Designing a minibinder against a DUF2750 protein

A tryptophan set in a helix is the landmark of this site on the DUF2750 domain-containing protein from Alcanivoracaceae. Around it lie further helices, strands and acidic loops.

Target sequence: MTYSLDSTQLRKAMSLPADERYDYFVKQAVTHNEIWSLAQGDDWVALRAEDEECLPVWPHPDMAAAWAGDDWAGYSPAVIHLDVWLERWLPGMTDDETSVAIMPGDDDESVVVSPGELQQSLVAAMLEIKPKKG

Starting binder, 79 residues: SEPREVRERMRELMEYLREGGEFRLVRFLRRLADEYDDESLARYFARAKFDRRDRRVAKVRSVRRSISDLRKLRFDEER

Predicted starting complex, target first:
């Protein structure tokens, strides 16, 4: 179902600086139409950046799983397809005042971005990559 | 880029996605393009040109409980 990612590629991506992981995430999400987070049934992982509530996202399930560790036992990677992400999730997160934590890595750092700003980045990437940049 | 060029590029993108069967993305993009005039649309994408200096990097911490208020975020694919 999802695209392949070996352990070397995973470690390299997860070790990038947070701002580079943002660029990586946007490109992968637009290329593969997949956003991954962590869920247990209907309950999704929540993080906090200072006073700000956020949903963590990764472009691949193995990255989400690697980050989760023991802290989130019982949660597993769950996919949100790009069309559902753009049409339903980001507007709903705006209403809930929930930001997006992009690809938390080994250092538990992340770009934290508003749903509106992330939407802009994803659409801009689609315009740049498709149809000629696939 | 010029405001009209952005809108024309969006039309091209929507045609590409329609041919690929991505009808929900086409619907989303059409609504976005209709919401903004040409200047606003161009500013929308100028903002999104990936200026790394504007990005906020923060330490994130787990919340001990999941967010039940995220039920608006649990849309299934059938929606």
């Amino acid at each position: 179902m999802t695209y392949s990612l070996d352990s070397t590629q995973l470690r390299k991506a997860m070790s990038l600086p947070a701002d580079e992981r943002y660029d990586y995430f946007v490109k992968q999400a637009v290329t593969h139409n997949e956003i991954w987070s962590l869920a247990q049934g209907d309950d999704w992982v929540a993080l906090r950046a200072e006073d700000e509530e956020c949903l963590p996202v990764w472009p691949h399930p193995d990255m989400a799983a690697a980050w989760a560790g023991d802290d989130w036992a019982g949660y597993s990677p769950a996919v949100i397809h790009l069309d559902v992400w753009l049409e339903r999730w980001l507007p709903g997160m705006t209403d809930d005042e929930t930001s997006v934590a992009i690809m938390p890595g080994d250092d538990d750092e992340s770009v934290v971005v508003s749903p509106g700003e992330l939407q802009q980045s994803l659409v801009a990437a689609m315009l740049e990559i498709k149809p000629k940049k696939g | 880029s010029e405001p009209r060029e952005v809108r024309e590029r969006m039309r091209e993108l929507m045609e590409y996605l329609r041919e690929g069967g991505e009808f929900r993305l086409v619907r989303f993009l059409r609504r976005l393009a209709d919401e903004y005039d040409d200047e606003s649309l161009a500013r929308y994408f100028a903002r999104a040109k990936f200026d790394r200096r504007d990005r906020r990097v923060a330490k994130v911490r787990s919340v001990r409980r999941s967010i039940s208020d995220l039920r608006k975020l649990r849309f299934d694919e059938e929606r």

All structures and binding outcomes here are computed, not measured. At the start, the binder's first three helices rest on the target's helical face around V123 and L127. An extended binder segment pairs with target backbone, and a fourth helix reaches target W89. Each step mutates the current lead, the best binder so far.

Step 1. Q: How does S66G fare against the current lead? A: About equally, by prediction, so it is not kept. Serine in this binder loop only grazes target D43, W44 and Y75, and glycine is similarly peripheral. Binder I67 gains backbone hydrogen bonds to target D43 and W44, without evident benefit.

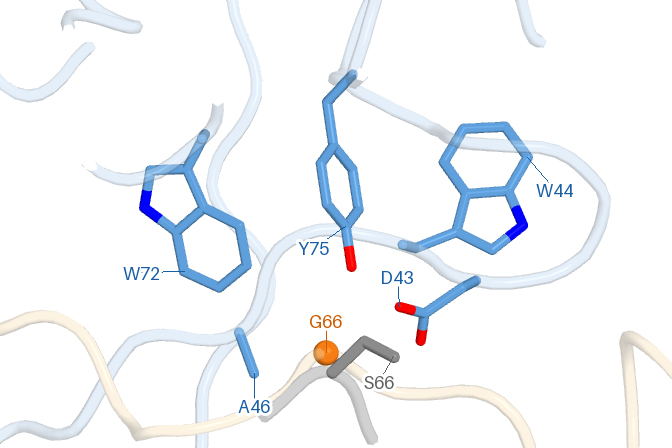
S66G beside target D43, W44, A46, W72 and Y75, with the old side chain gray, the new one orange and target residues blue. Throughout, dashed lines are the polar contacts of just the one model drawn; the discussion ignores those that don't recur across predictions.

Step 2. Q: What is the call on F50K: keep, cut or indifferent? A: Indifferent; predicted binding is flat and the lead stands. Neither residue makes steady target contact from this loop, which may explain why trading an aromatic ring for a charge matters so little.

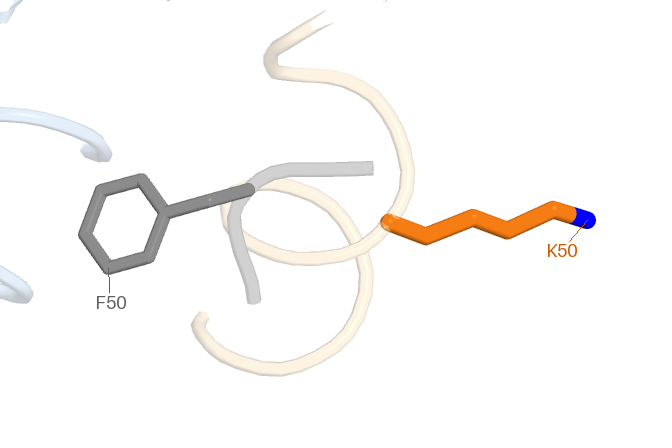
F50K, with the old binder laid onto the new pose and no target residue close enough to draw.

Step 3. Q: Does Y16D affect binding? A: It seems to: predicted binding weakens, and the mutation is dropped. Tyrosine in the first helix lies against target K130 and P131, whereas aspartate only brushes P131, K132 and K133. A negative charge near lysines apparently cannot replace the ring's broad packing surface.

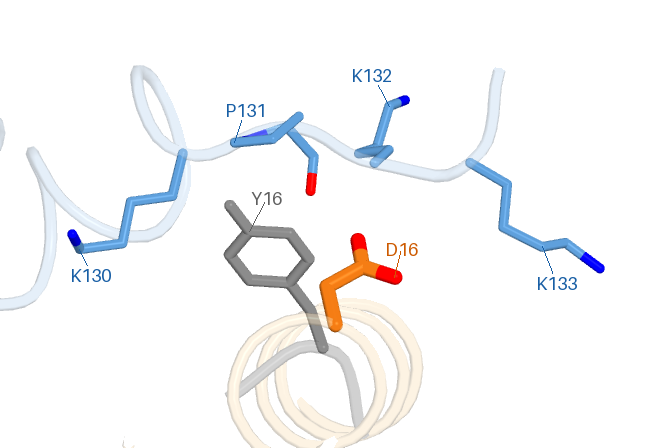
Y16D with target K130, P131, K132 and K133.

Step 4. Q: What should we expect from R56M? A: Likely weaker binding, so arginine stays. Methionine preserves this loop residue's backbone hydrogen bond and packing with target V112, but loses the salt bridge to target E52. That charge pair is probably what the variant misses.

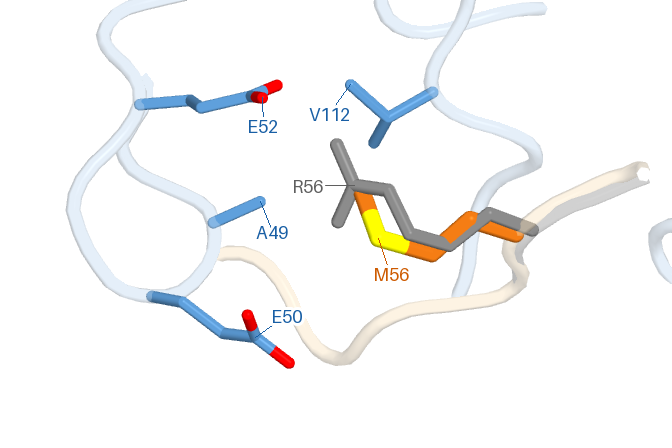
R56M with target A49, E50, E52 and V112.

Step 5. Q: Does V63A hurt binding? A: No, it is predicted to help, and it joins the lead. Like valine, alanine in this loop bonds to the backbone of target A46 and packs against A46 and L47. Further along, binder I67 gains a backbone bond to target W44 and packing with L55, while binder L70 reaches target W89. The smaller side chain may let the chain settle more snugly.

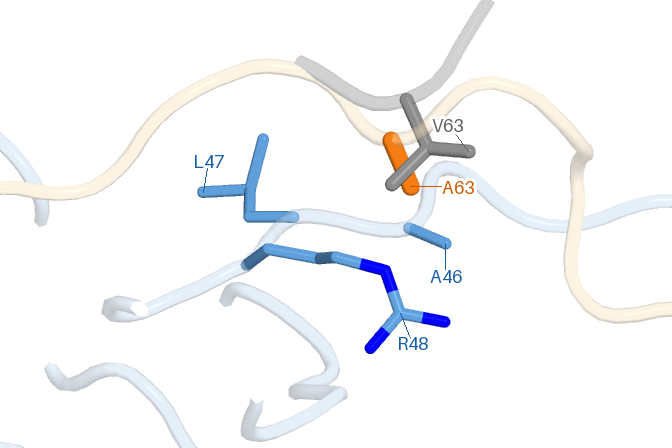
V63A with target A46, L47 and R48.

Step 6. Q: Might L13W bind more poorly? A: Yes, far poorer binding is expected, and it is discarded. Leucine in the first helix fits against target M126, L127 and K130. Tryptophan adds hydrogen bonds to the target's M126 and I129 backbone, but binder Y16 loses target K130 and binder L32 loses target V123. The bulky ring probably disturbs the surrounding fit.

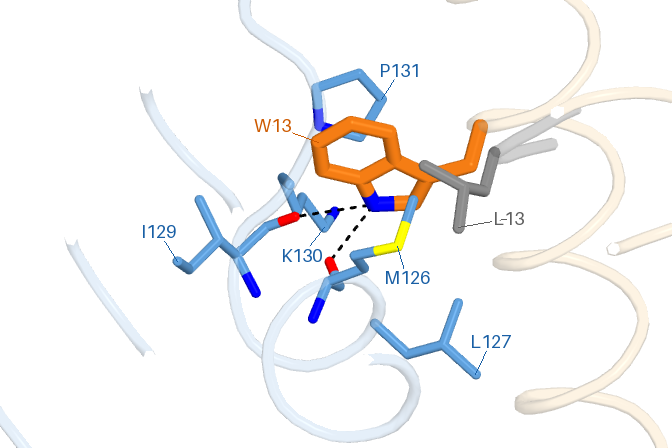
L13W with target M126, L127, I129, K130 and P131.

Step 7. Q: How do R27Y, V57M, V60L and I67F fare together? A: Worse, by prediction; none is kept. In the second helix, Y27 gives up the salt bridge to target E87. In the strand, M57 trades target E109 for D19. Loop residues L60 and F67 touch more of the target, including A101 and T98 respectively, while binder S62 loses target W72. The extra packing does not rescue the set, and no single mutation can be blamed.

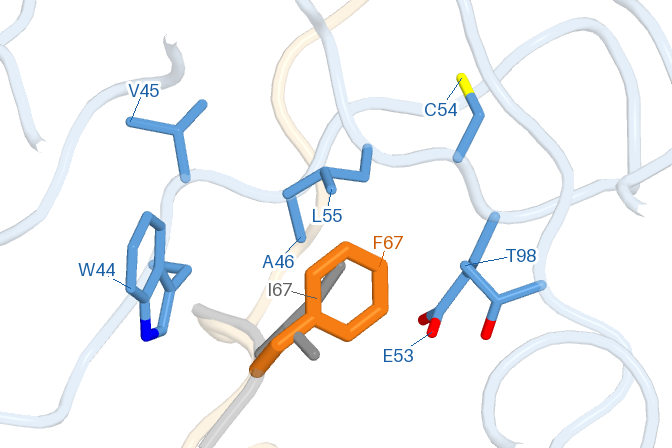
I67F with target W44, V45, A46, E53, C54, L55 and T98.

Step 8. Q: Keep or cut R61T, L70S, K72I and E77N? A: Keep all four; predicted binding improves. In the fourth helix, K72 had no steady partner, whereas I72 nestles against target W89, G92, M93 and D96, and S70 gives up leucine's contact with W89. In the loops, T61 retains the backbone bond to target R48 and N77 just reaches target R88. Isoleucine suits this largely nonpolar patch, though its contribution is not isolated.

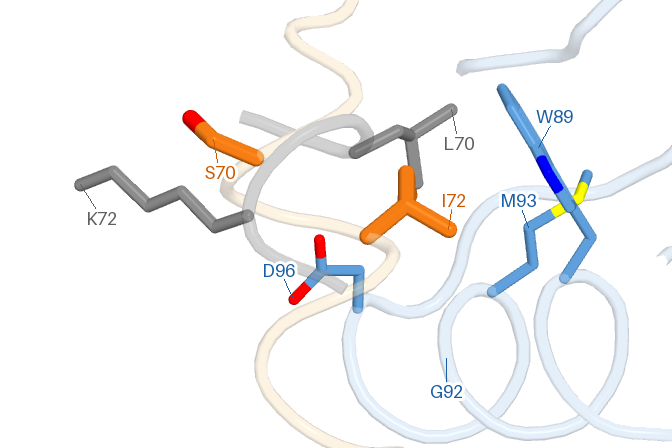
K72I and L70S with target W89, G92, M93 and D96, the old binder laid onto the new pose.

Step 9. Q: Does R9F make a difference? A: Apparently: modelled binding weakens, so the lead is unchanged. From the first helix, arginine hydrogen-bonds to the backbone of target L127, K130 and P131. Phenylalanine cannot donate such bonds and merely skims L127, which plausibly explains the loss.

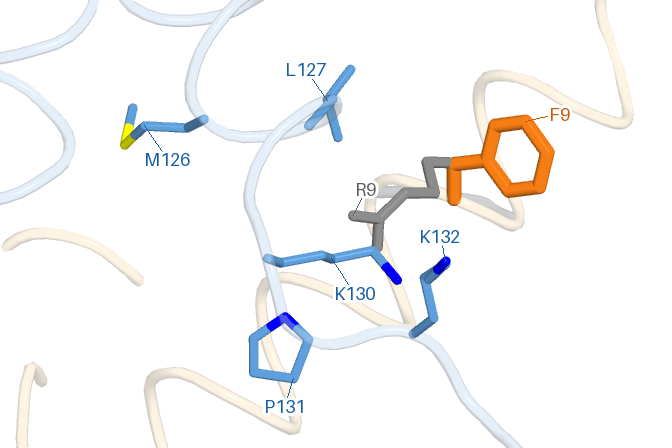
R9F with target M126, L127, K130, P131 and K132.

Step 10. Q: What would L13M be expected to do? A: Probably weaken binding, so leucine remains. Methionine holds target L127 but lets go of M126 and K130, and binder Y16 again loses target K130. Together with the tryptophan result, this suggests that the spot needs leucine's compact, branched shape, not just a hydrophobic group.

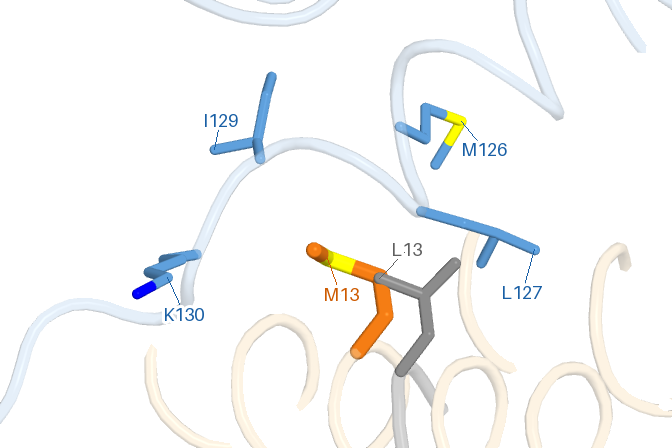
L13M with target M126, L127, I129 and K130.

Step 11. Q: Does R65M harm binding? A: Yes, according to the prediction, and it is left out. Both side chains barely reach target A46 from this loop, so their own contacts do not explain the result. Binder S62 does lose its packing with target W72, hinting at an indirect effect.

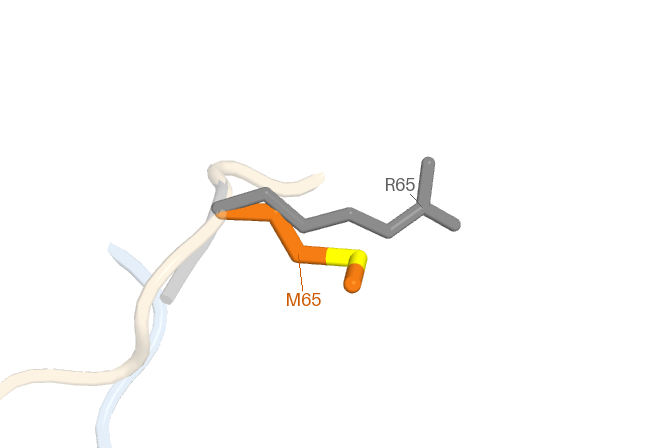
R65M, with no target residue close enough to draw.

Step 12. Q: Might L29R, R52K, K59R and F75L together bind more poorly? A: Yes, much poorer binding is predicted, and all are discarded. In the lead, L29 in the second helix packs against target V123, and loop R52 pairs with target D23. Strand residue K59 contacts target D107 and E109, and loop F75 rests on target G92 and D95. The variant cannot be placed reliably, so its contacts are unknown. Putting a charge against V123 is one possible cause.

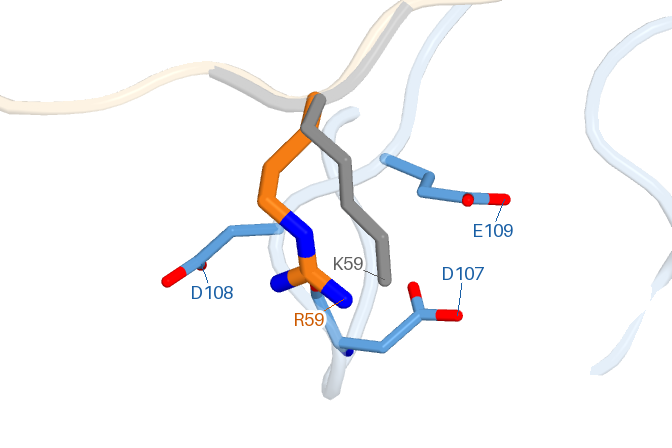
K59R with target D107, D108 and E109.

Step 13. Q: How does E15Q compare with the current lead? A: Modelled binding is about the same, and it is not adopted. Glutamate in the first helix only grazes target K133, and glutamine has no steady partner, so the charge seems dispensable. Binder R9 loses contacts with target L127 and K132 at no evident cost.

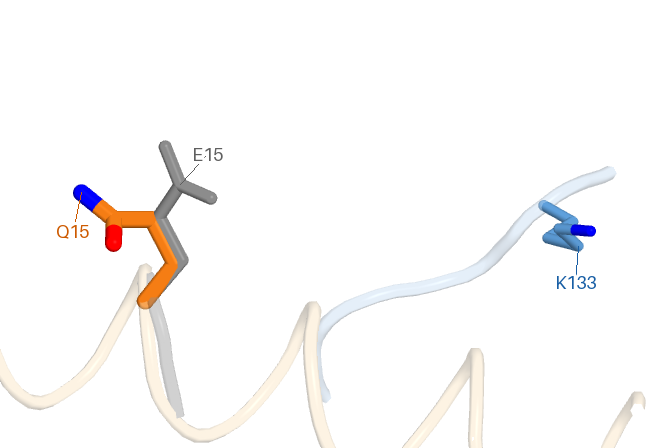
E15Q with target K133.

Step 14. Q: What is the call on R52M, K59R, L73K and R79K? A: Cut; predicted binding worsens. M52 loses the salt bridge to target D23, and R59 loses lysine's hydrogen bond to the target's D107 backbone. In the fourth helix, K73 leaves target R88 and W89, and binder I72 slips off target G92 and M93. The last residue is out of steady contact either way. Any of these losses could contribute.

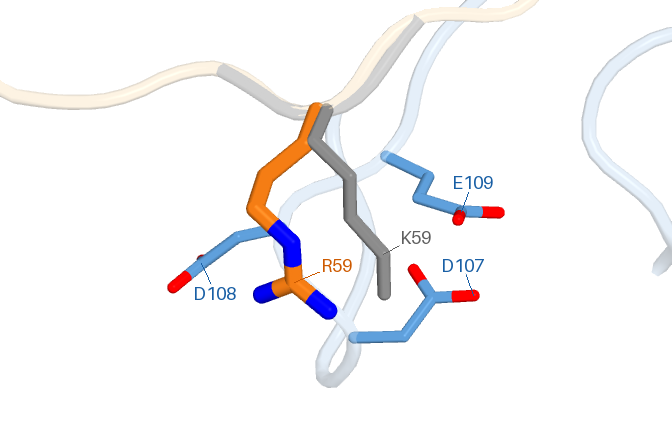
K59R with target D107, D108 and E109.

Step 15. Q: Do L25S, D69G, L73K and F75Y affect binding? A: They seem to: predicted binding weakens, and none is carried forward. In the second helix, S25 gives up leucine's packing with target L82 and D83. In the fourth, G69 keeps a backbone bond to target D42 but loses aspartate's contacts with W44 and W89. Y75 shifts from target G92 and D95 to R88. This time K73 still packs against target R88 and W89, so lysine need not break that contact. Lost packing elsewhere may be the cause.

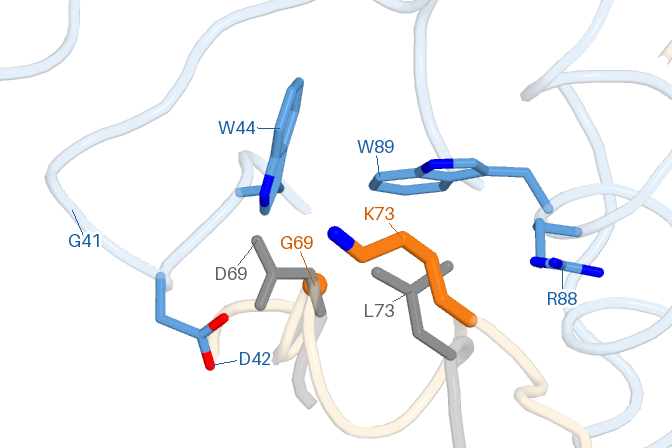
D69G and L73K with target G41, D42, W44, R88 and W89.

Step 16. Q: What should we expect from A48G? A: Probably stronger binding, and it is adopted. In the lead, this alanine in the third helix has no steady target contact, while glycine lightly touches target Q120, S121 and A124. Binder R47 and K49 gain packing with target Q120 and E128 respectively. Removing the methyl group may let the helices approach more closely.

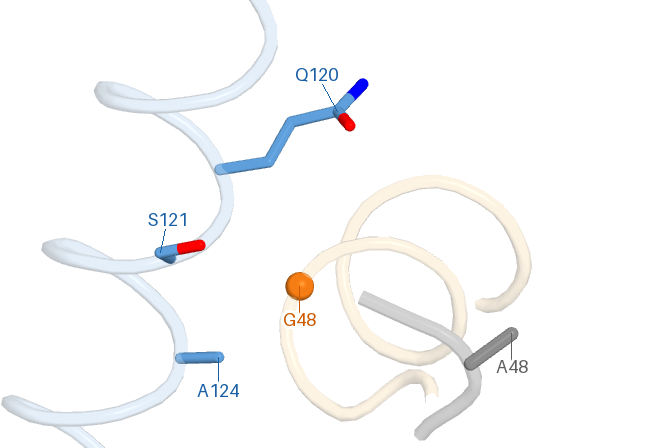
A48G with target Q120, S121 and A124, the old binder laid onto the new pose.

The best design carries A48G, R61T, V63A, L70S, K72I and E77N. It is predicted to bind far better than the start, with a confidently modelled interface.

Final binder: SEPREVRERMRELMEYLREGGEFRLVRFLRRLADEYDDESLARYFARGKFDRRDRRVAKVTSARRSISDSRILRFDNER

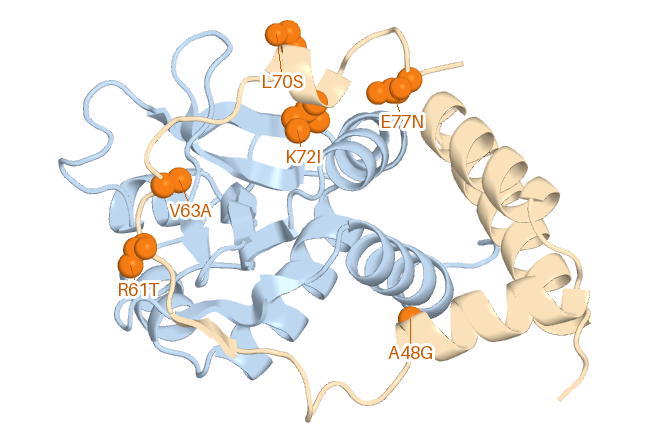
The whole final complex, with the target pale blue, the binder pale orange and side chains that differ from the start as orange spheres.

What does this target want? At its M126 to P131 stretch, the predictions favor a hydrogen-bond donor at binder position 9, leucine at 13 and a broad ring at 16. Binder L25, F28, L32, Y44 and F45 cover the helical face, including target L82, L86, V123 and L127, though none was tested alone.

Along the extended segment, the predictions favor backbone pairing through binder positions 56, 58, 60, 61, 63 and 67, with arginine at 56 facing target E52. They also favor small residues at binder positions 48 and 63. The best design covers target W89 with hydrophobic I72 and L73, and meets target E87, D19 and D23 with arginines, although this evidence comes from grouped mutations or contacts alone.

The predictions argue against tryptophan or methionine at 13, aspartate at 16, and nonpolar replacements for binder R9, R56 or R65. They also warn against assuming that a bigger side chain with more contacts makes a better binder.